# Side-chain replacements in an antibody Fv directed at the RNA polymerase alpha C-terminal domain

The target was the C-terminal domain of the RNA polymerase alpha chain from Mucilaginibacter.

Target sequence: MESAKNDILLIPIEKLKLSSGCIANMKDLEICSLQDFINKGWQRILEMEDFDYIKFNEVIRYLNSNGLVYLLEKKD

Starting Fv, with VH and VL each numbered sequentially: VH: EVKLQESGPSLVKPSQTLSLTCSVTGDSIEYNLWSWIRQFPGNRLEYMGFVDFFGHTYYNPSLKSRISITRDTSKNQYYLDLNSVTTEDTAVYYCANVPVEYWGQGTTVTVSS VL: DIELTQSPATLSVTPGNSVSISCRASQSLLDRTGDQRLFWYQQKSHESPRLLIKYATQLLSGIPSRFSGSGSGTDFTLSINSVETEDLAVYFCQQSKSIISTFGGGTKLEIK

Here is the predicted structure of the unmutated complex.
Amino acid sequence: MESAKNDILLIPIEKLKLSSGCIANMKDLEICSLQDFINKGWQRILEMEDFDYIKFNEVIRYLNSNGLVYLLEKKD
Amino acid sequence: EVKLQESGPSLVKPSQTLSLTCSVTGDSIEYNLWSWIRQFPGNRLEYMGFVDFFGHTYYNPSLKSRISITRDTSKNQYYLDLNSVTTEDTAVYYCANVPVEYWGQGTTVTVSS
Amino acid sequence: DIELTQSPATLSVTPGNSVSISCRASQSLLDRTGDQRLFWYQQKSHESPRLLIKYATQLLSGIPSRFSGSGSGTDFTLSINSVETEDLAVYFCQQSKSIISTFGGGTKLEIK
Repeated sequence: MESAKNDILLIPIEKLKLSSGCIANMKDLEICSLQDFINKGWQRILEMEDFDYIKFNEVIRYLNSNGLVYLLEKKD
Repeated sequence: EVKLQESGPSLVKPSQTLSLTCSVTGDSIEYNLWSWIRQFPGNRLEYMGFVDFFGHTYYNPSLKSRISITRDTSKNQYYLDLNSVTTEDTAVYYCANVPVEYWGQGTTVTVSS
Repeated sequence: DIELTQSPATLSVTPGNSVSISCRASQSLLDRTGDQRLFWYQQKSHESPRLLIKYATQLLSGIPSRFSGSGSGTDFTLSINSVETEDLAVYFCQQSKSIISTFGGGTKLEIK
């Protein structure tokens, strides 16, 4: 029931429909899946040297379009 | 489909505060980056600033402390306040996302006595 | 502060001929992820600008294939192959490498 949504969280980041620059930025941040993105948390990602608002927003919009943006709020 | 619509006064007197609203439909403003851009007579575009998904604001240094960008996620709106306007602030004001892909229709603001 | 210098300021062309518009940046627009942070917009009279090309070379869906972008670092070009009368507009470049972006001064494309 929730299993399909959780499975998308584990897909390697480079296989998602994200721009190549976004994928490169996420890998520079050691984020290899959406699960990694959620676990690291947006406040910590904000503090990282390689942080990029535009690439970060692309991931957030991807989560929102898949009904997963609520997972970010758990880290608040 | 995402739509942005500017609203506010078309005429503002010198020394007053210019206040504009951007109403967004088709998406939530909470999980996006939102900007204000203005276009002067003669076509020159100036990026004024943006508000991020944390509510943090980033402003063009040319506007210094005159500019304020705020948002109200419950109304799905974000706002521009520009203090102490002069005739040099006469422009078309646009709201837009970041990176700039969607533009509002623009609203003309004239600063005149 | 990254300045963008567009040239020429005005360009007159006969339909069917090709044109190039230059945008030069005061510093490199290459970001840490390998993207060239340069965007091209078209603005027709009495309209909002329309994004044509993102990241220097990526043509947006729905934009005619006669438009293309090229360049890297500090020098960028918008090309229009076989100009049509509907291409009458002002064209702007924009950089997004700085947290506060800047625009070029624009190039007016006129039809002879």

All structures and binding effects described here were predicted by computation, and none was measured in the laboratory.

## CDR-H1 and the light-chain loops

The first variant, VH p.Leu33Lys/VL p.Arg37Lys, was made from the starting design, which served as the parent. VH Leu33 lay against target Tyr53 and Asn57, while VL Arg37 formed a salt bridge with target Asp52 near the like charge of Lys55. There was reason to expect much weaker binding from this pair. No reliable pose emerged, and this variant alone could not separate the two replacements.

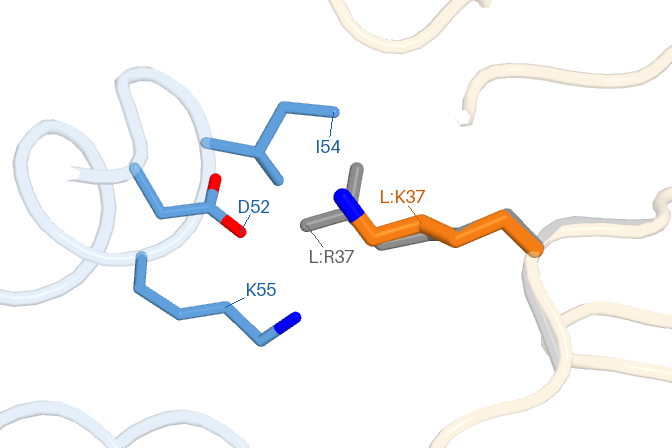
VL p.Arg37Lys laid onto the parent's pose near target Asp52, Ile54 and Lys55, with the old side chain gray, the new one orange and target residues blue. Only one of the repeated predictions is pictured each time, with dashes for its possible hydrogen bonds; some don't hold up in repeat predictions, and the text doesn't count them.

In VH p.Tyr31Asn/VL p.Tyr55Glu, two tyrosines were exchanged. VH Tyr31 covered target Ile60 and Val69 and hydrogen-bonded to Glu73, whereas VL Tyr55 only grazed target Ile54. When both replacements were introduced, predicted binding declined sharply. The pose was again uncertain. Loss of aromatic cover over a hydrophobic patch was a plausible cause, as was a new acid in VL.

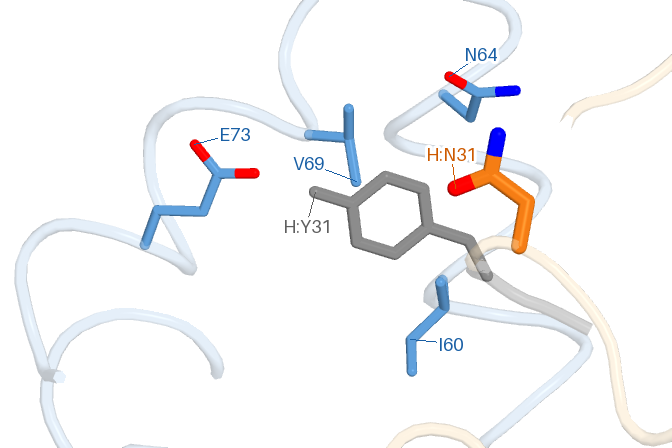
VH p.Tyr31Asn laid onto the parent's pose, with target Ile60, Asn64, Val69 and Glu73.

VH p.Asn32Ser shortened a residue that rested against target Arg61 and hydrogen-bonded to it. After this replacement, the Fv was predicted to bind as before, and the parent was kept. Serine only brushed target Asn57, and VH Tyr31 left Ile60, but hydrogen bonds appeared from the VH Val98 backbone to target Asn57 and from VL Tyr55 to target Asp52. These gains may have offset the losses.

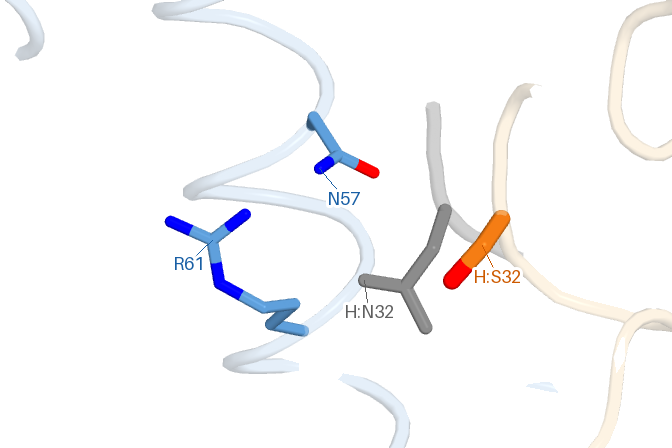
VH p.Asn32Ser with target Asn57 and Arg61.

VH p.Leu33Val trimmed the side chain lying against target Tyr53 and Asn57. Predicted affinity was preserved, and the parent stayed. Valine retained only the Tyr53 contact, while VL Phe39 and Tyr55 settled against target Ile54. A smaller hydrophobic residue apparently sufficed here.

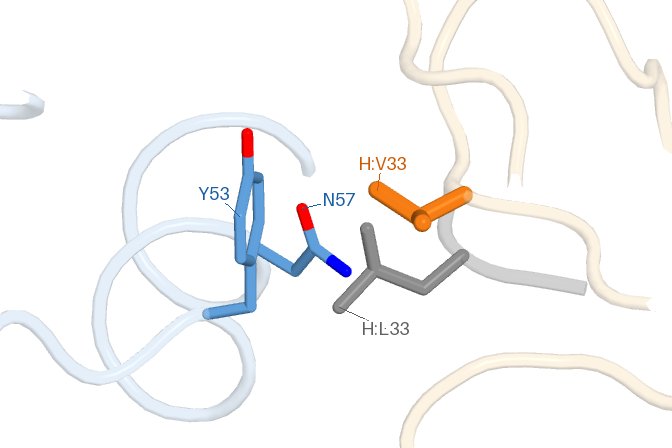
VH p.Leu33Val with target Tyr53 and Asn57.

VH p.Leu33Lys was next made alone, at the same contact with target Tyr53 and Asn57. There was reason to expect that it greatly weakened binding. No pose could be assigned with confidence. Given the tolerance of valine, the likely difficulty was a long, charged side chain in a site suited to a compact nonpolar one. This replacement could account for the first variant's result, leaving the effect of VL p.Arg37Lys unknown.

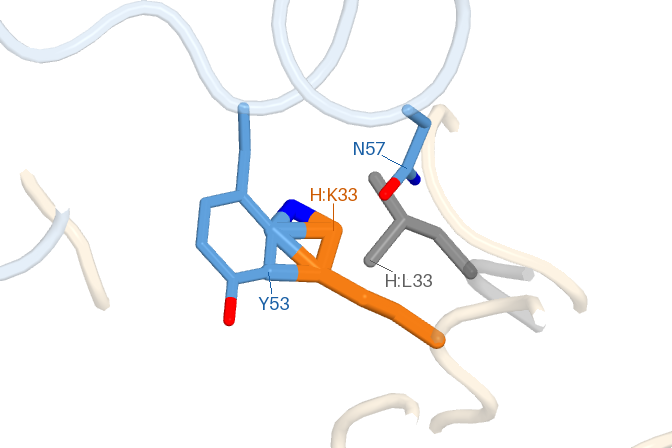
VH p.Leu33Lys with target Tyr53 and Asn57.

## CDR-H2 and the surrounding contacts

VH p.Tyr58Phe removed the hydroxyl from a ring that both touched target Tyr53 and hydrogen-bonded to it. When it was introduced, predicted binding improved greatly, and the variant became the parent. Phenylalanine kept the ring contact. VH Asn32 switched its hydrogen bond from target Arg61 to Asn57, which also bonded to the VH Val98 backbone. The hydroxyl may have cost more to desolvate than its bond repaid, or held the loops in a less favorable position.

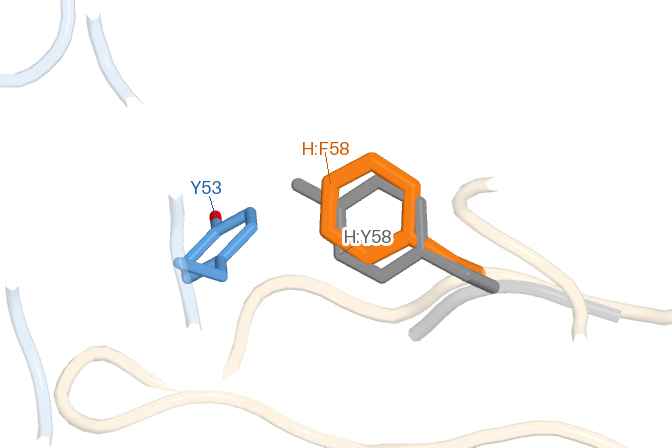
VH p.Tyr58Phe with target Tyr53.

In the new parent, VH p.Tyr31Gln replaced the ring covering target Ile60 and Val69, at a residue whose backbone bonded to Arg61. After this change, the Fv was expected to bind far more loosely. Glutamine lay against target Asn64 instead, and VH Asp52 moved from target Tyr53 to Trp42. Together with the earlier asparagine variant, this suggested that a polar amide could not substitute for the ring on that hydrophobic patch.

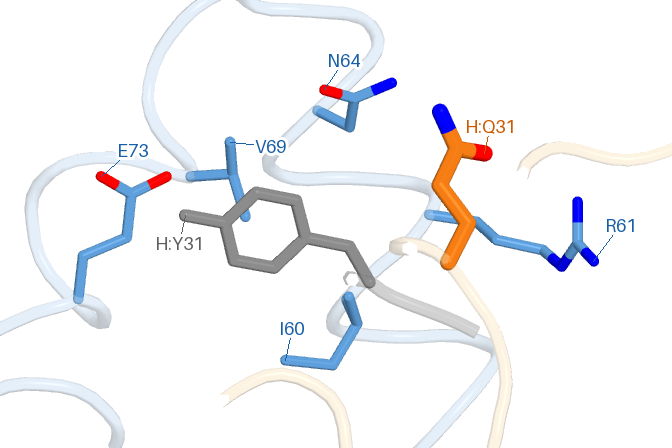
VH p.Tyr31Gln with target Ile60, Arg61, Asn64, Val69 and Glu73.

VH p.Leu33Val/VL p.Arg32Tyr altered both the leucine beside target Tyr53 and Asn57 and an arginine paired with target Asp50. Where these replacements were made, predicted affinity fell steeply. Valine still touched Tyr53, but VL Tyr32 gave up the salt bridge for hydrogen bonds to target Asn25 and Asp28, and VL Thr33 lost its bond to target Lys55. The missing positive charge was the likelier cause, although valine had been tested alone only in the earlier parent.

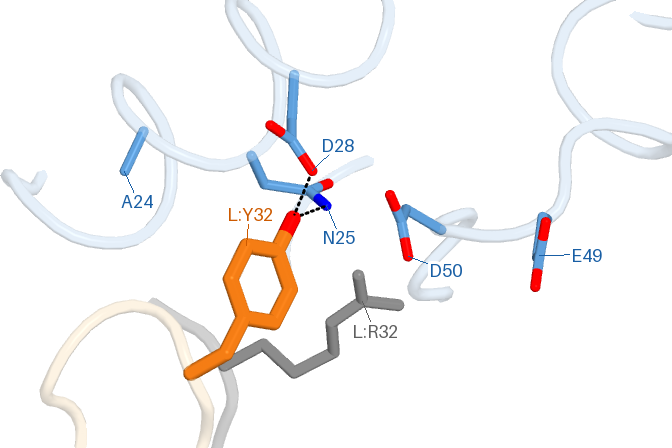
VL p.Arg32Tyr with target Ala24, Asn25, Asp28, Glu49 and Asp50.

VH p.Phe54Arg/VL p.Asp35Asn changed a ring seated on target Trp42 and Leu46 and an acid paired with target Lys55. There was reason to expect much weaker binding. The pose shifted, VH Arg54 kept only the Trp42 contact, and VL Asn35 scarcely reached target Asp52 and Lys55. Both placing a charge on a nonpolar surface and removing a salt bridge could have contributed.

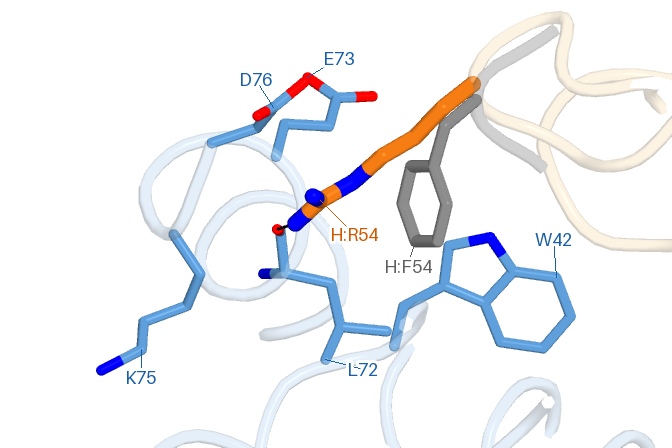
VH p.Phe54Arg, with the parent laid onto the new pose, beside target Trp42, Leu72, Glu73, Lys75 and Asp76.

VH p.Asp52Asn/p.Phe58Tyr involved two residues touching target Tyr53, with VH Asp52 also hydrogen-bonded to it. When the pair was introduced, predicted binding declined markedly. In a shifted pose both left Tyr53, the asparagine skimming target Trp42 and Leu46 and the tyrosine meeting Leu46. VL Asp31 also lost its salt bridge to target Lys55. Since tyrosine at VH 58 had already been predicted to be less favorable, the asparagine's own effect remained unresolved.

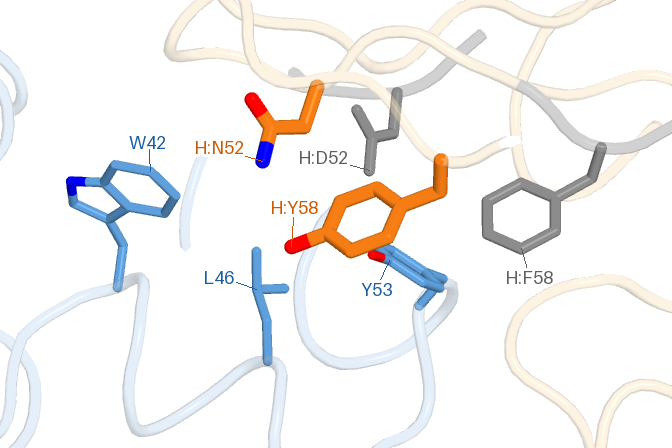
VH p.Asp52Asn/p.Phe58Tyr with target Trp42, Leu46 and Tyr53.

## CDR-H3, CDR-L1 and the aromatic cluster

VH p.Val98Ile/VL p.Arg32Lys combined two conservative replacements. VH Val98 bonded to target Asn57 through its backbone, and VL Arg32 paired with target Asp50. After these changes, the Fv was predicted to bind more tightly, and the variant became the parent. Both interactions survived, and isoleucine additionally reached target Ile54. This extra hydrophobic contact offered a reasonable explanation, though neither replacement was tested alone.

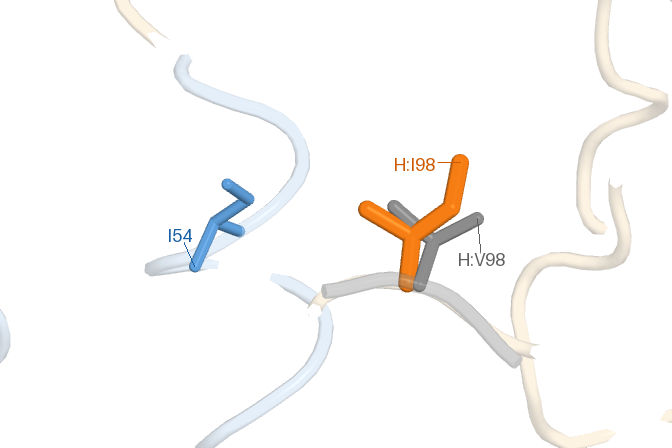
VH p.Val98Ile with target Ile54.

VH p.Phe53Gln replaced a ring nestled among target Trp42, Tyr53, Phe56, Asn57 and Ile60, at a residue whose backbone bonded to Lys75. Where it was made, predicted affinity slipped. Glutamine touched Phe56 and hydrogen-bonded to Asn57, while VH Tyr31 lost contact with target Trp42. The new bond apparently could not repay the loss of a ring from a largely hydrophobic pocket.

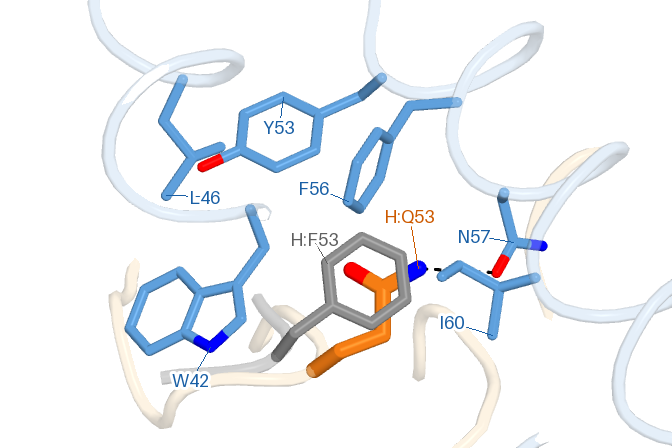
VH p.Phe53Gln with target Trp42, Leu46, Tyr53, Phe56, Asn57 and Ile60.

In VH p.Asn32Tyr/p.Phe54Leu, the original asparagine bonded to target Asn57, and the phenylalanine touched target Trp42, Gln43, Leu46 and Lys75. There was reason to expect that the pair weakened binding substantially. VH Tyr32 lay against target Arg61 without the Asn57 bond, and VH Leu54 met target Trp42, Leu72 and Glu73. VH Tyr31 lost target Trp42 and Ile60, suggesting a wider disturbance to which either replacement might have contributed.

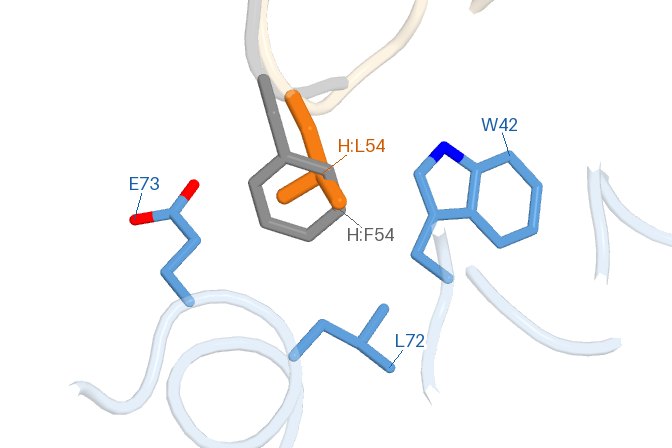
VH p.Phe54Leu, with the parent laid onto the new pose, beside target Trp42, Leu72 and Glu73.

VH p.Phe53Gln/p.His56Arg again replaced the ring in the pocket around target Phe56, together with a histidine at the fringe of target Leu46. When both were introduced, predicted binding declined sharply. Glutamine behaved as before, while arginine lay along Leu46 and bonded to target Tyr53. VL Thr33 lost its bond to target Lys55. The decline exceeded that with glutamine alone, so arginine probably added a penalty despite its new contacts.

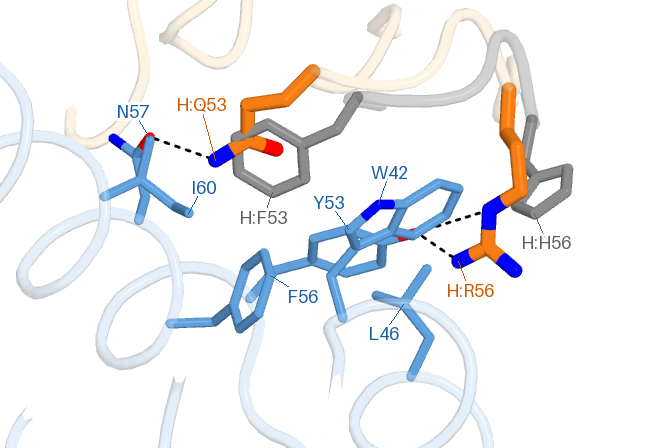
VH p.Phe53Gln/p.His56Arg with target Trp42, Leu46, Tyr53, Phe56, Asn57 and Ile60.

## Positions 30 and 32 of CDR-H1

VH p.Asn32Tyr alone replaced the amide bonded to target Asn57. After this change, the Fv was predicted to bind much more loosely. Tyrosine rested against target Arg61 in a shifted pose, VH Tyr31 lost target Trp42 and Leu72, and VH Asp27 lost its bond to target Asn64. Because serine had been tolerated in the starting design, bulk was the probable difficulty. The earlier double variant therefore said little about leucine at VH 54.

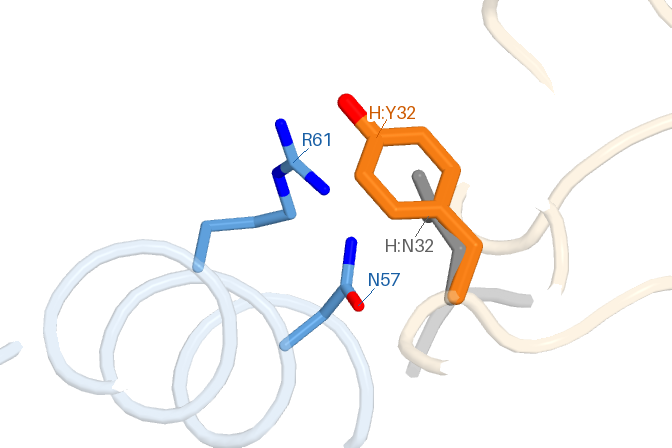
VH p.Asn32Tyr with target Asn57 and Arg61.

VH p.Glu30Lys reversed the charge of a residue in marginal contact with target Trp42 and Lys75. Predicted affinity was preserved, and the parent was retained. Lysine formed a salt bridge with target Glu73, to which VH Tyr31 also gained a hydrogen bond. Competition from water at the interface edge may have left these interactions with little net value.

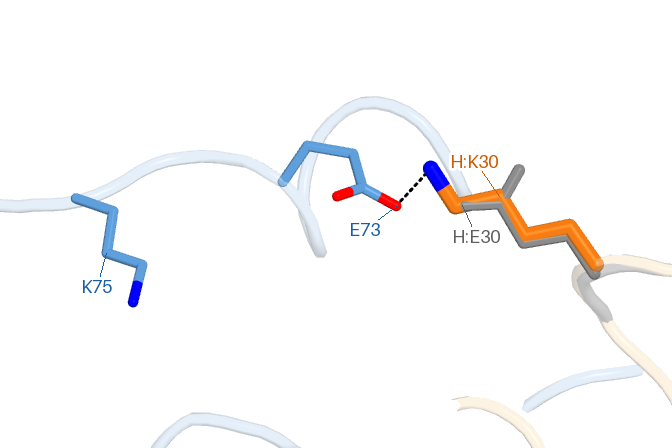
VH p.Glu30Lys with target Glu73 and Lys75.

VH p.Glu30Gln neutralized the same residue near target Trp42 and Lys75. There was reason to expect neither stronger nor weaker binding, so the parent stayed. Glutamine only brushed target Trp42 and Glu73, and the bond from VH Tyr31 to Glu73 appeared again. Charge at this position seemed to matter little.

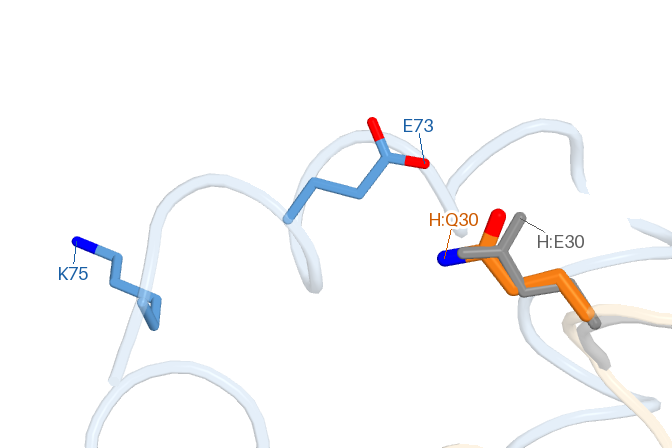
VH p.Glu30Gln with target Glu73 and Lys75.

VH p.Glu30Lys/p.Asn32Tyr replaced both the peripheral glutamate and the asparagine bonded to target Asn57. When they were introduced together, predicted binding declined greatly. Lysine again paired with target Glu73 and tyrosine met Arg61, but VH Tyr31 lost target Ile60 and VH Ile98 lost target Ile54. The single variants pointed to tyrosine as the cause, with the salt bridge unable to compensate.

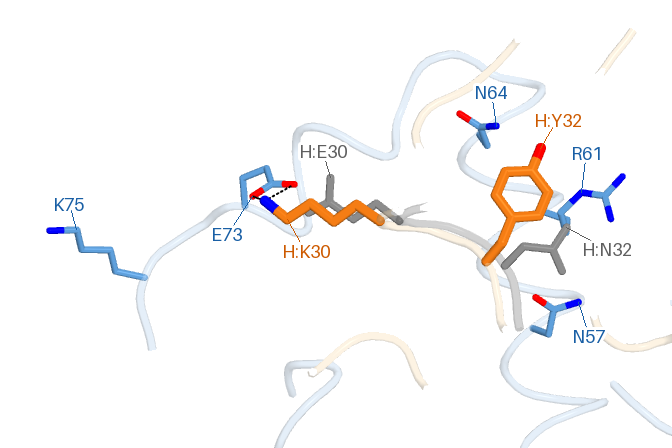
VH p.Asn32Tyr/p.Glu30Lys with target Asn57, Arg61, Asn64, Glu73 and Lys75.

## The interface as a whole

The best design carried VH p.Tyr58Phe/p.Val98Ile/VL p.Arg32Lys. It was predicted to bind far more strongly than the starting Fv, with a confidently modelled interface.

Final sequence: VH: EVKLQESGPSLVKPSQTLSLTCSVTGDSIEYNLWSWIRQFPGNRLEYMGFVDFFGHTFYNPSLKSRISITRDTSKNQYYLDLNSVTTEDTAVYYCANIPVEYWGQGTTVTVSS VL: DIELTQSPATLSVTPGNSVSISCRASQSLLDKTGDQRLFWYQQKSHESPRLLIKYATQLLSGIPSRFSGSGSGTDFTLSINSVETEDLAVYFCQQSKSIISTFGGGTKLEIK

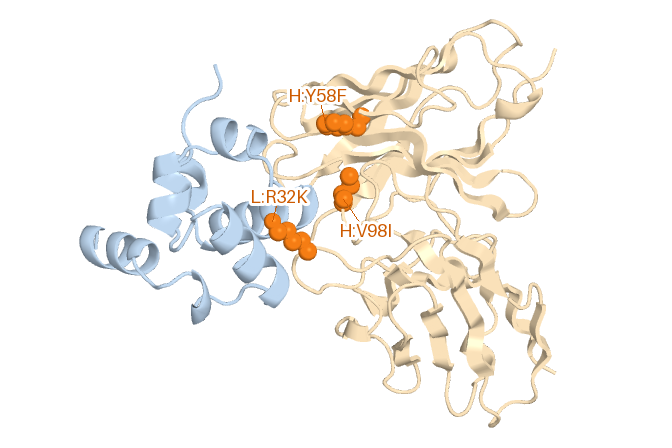
The final complex, with the target pale blue, the Fv pale orange and side chains that differ from the start as orange spheres.

The predictions favored aromatic VH residues on the target's hydrophobic face: Tyr31 over target Trp42, Ile60, Val69 and Leu72, Phe53 in the pocket around target Phe56, and Phe54 by target Trp42 and Leu46. Target Tyr53 was best served by phenylalanine at VH 58 and a compact hydrophobic residue at VH 33, with VH Asp52 supplying a hydrogen bond. VH Ile98 and Pro99 covered target Ile54, while a small polar residue suited VH 32 beside target Asn57.

The favored design also matched the target's charges, pairing VL Lys32 with target Asp50, VL Arg37 with target Asp52, VL Asp31 and Asp35 with target Lys55, and VH Glu101 with target Arg61, although none of these pairs was tested in isolation. VH 30 accepted acidic, neutral and basic side chains alike. The predictions argued against amides at VH 31 or 53, lysine at VH 33, tyrosine at VH 32 or 58 and, less certainly, arginine at VH 54 or 56 and the removal of CDR-L1 charges. Overall, they favored keeping hydrophobic surfaces covered over trading that cover for new polar contacts.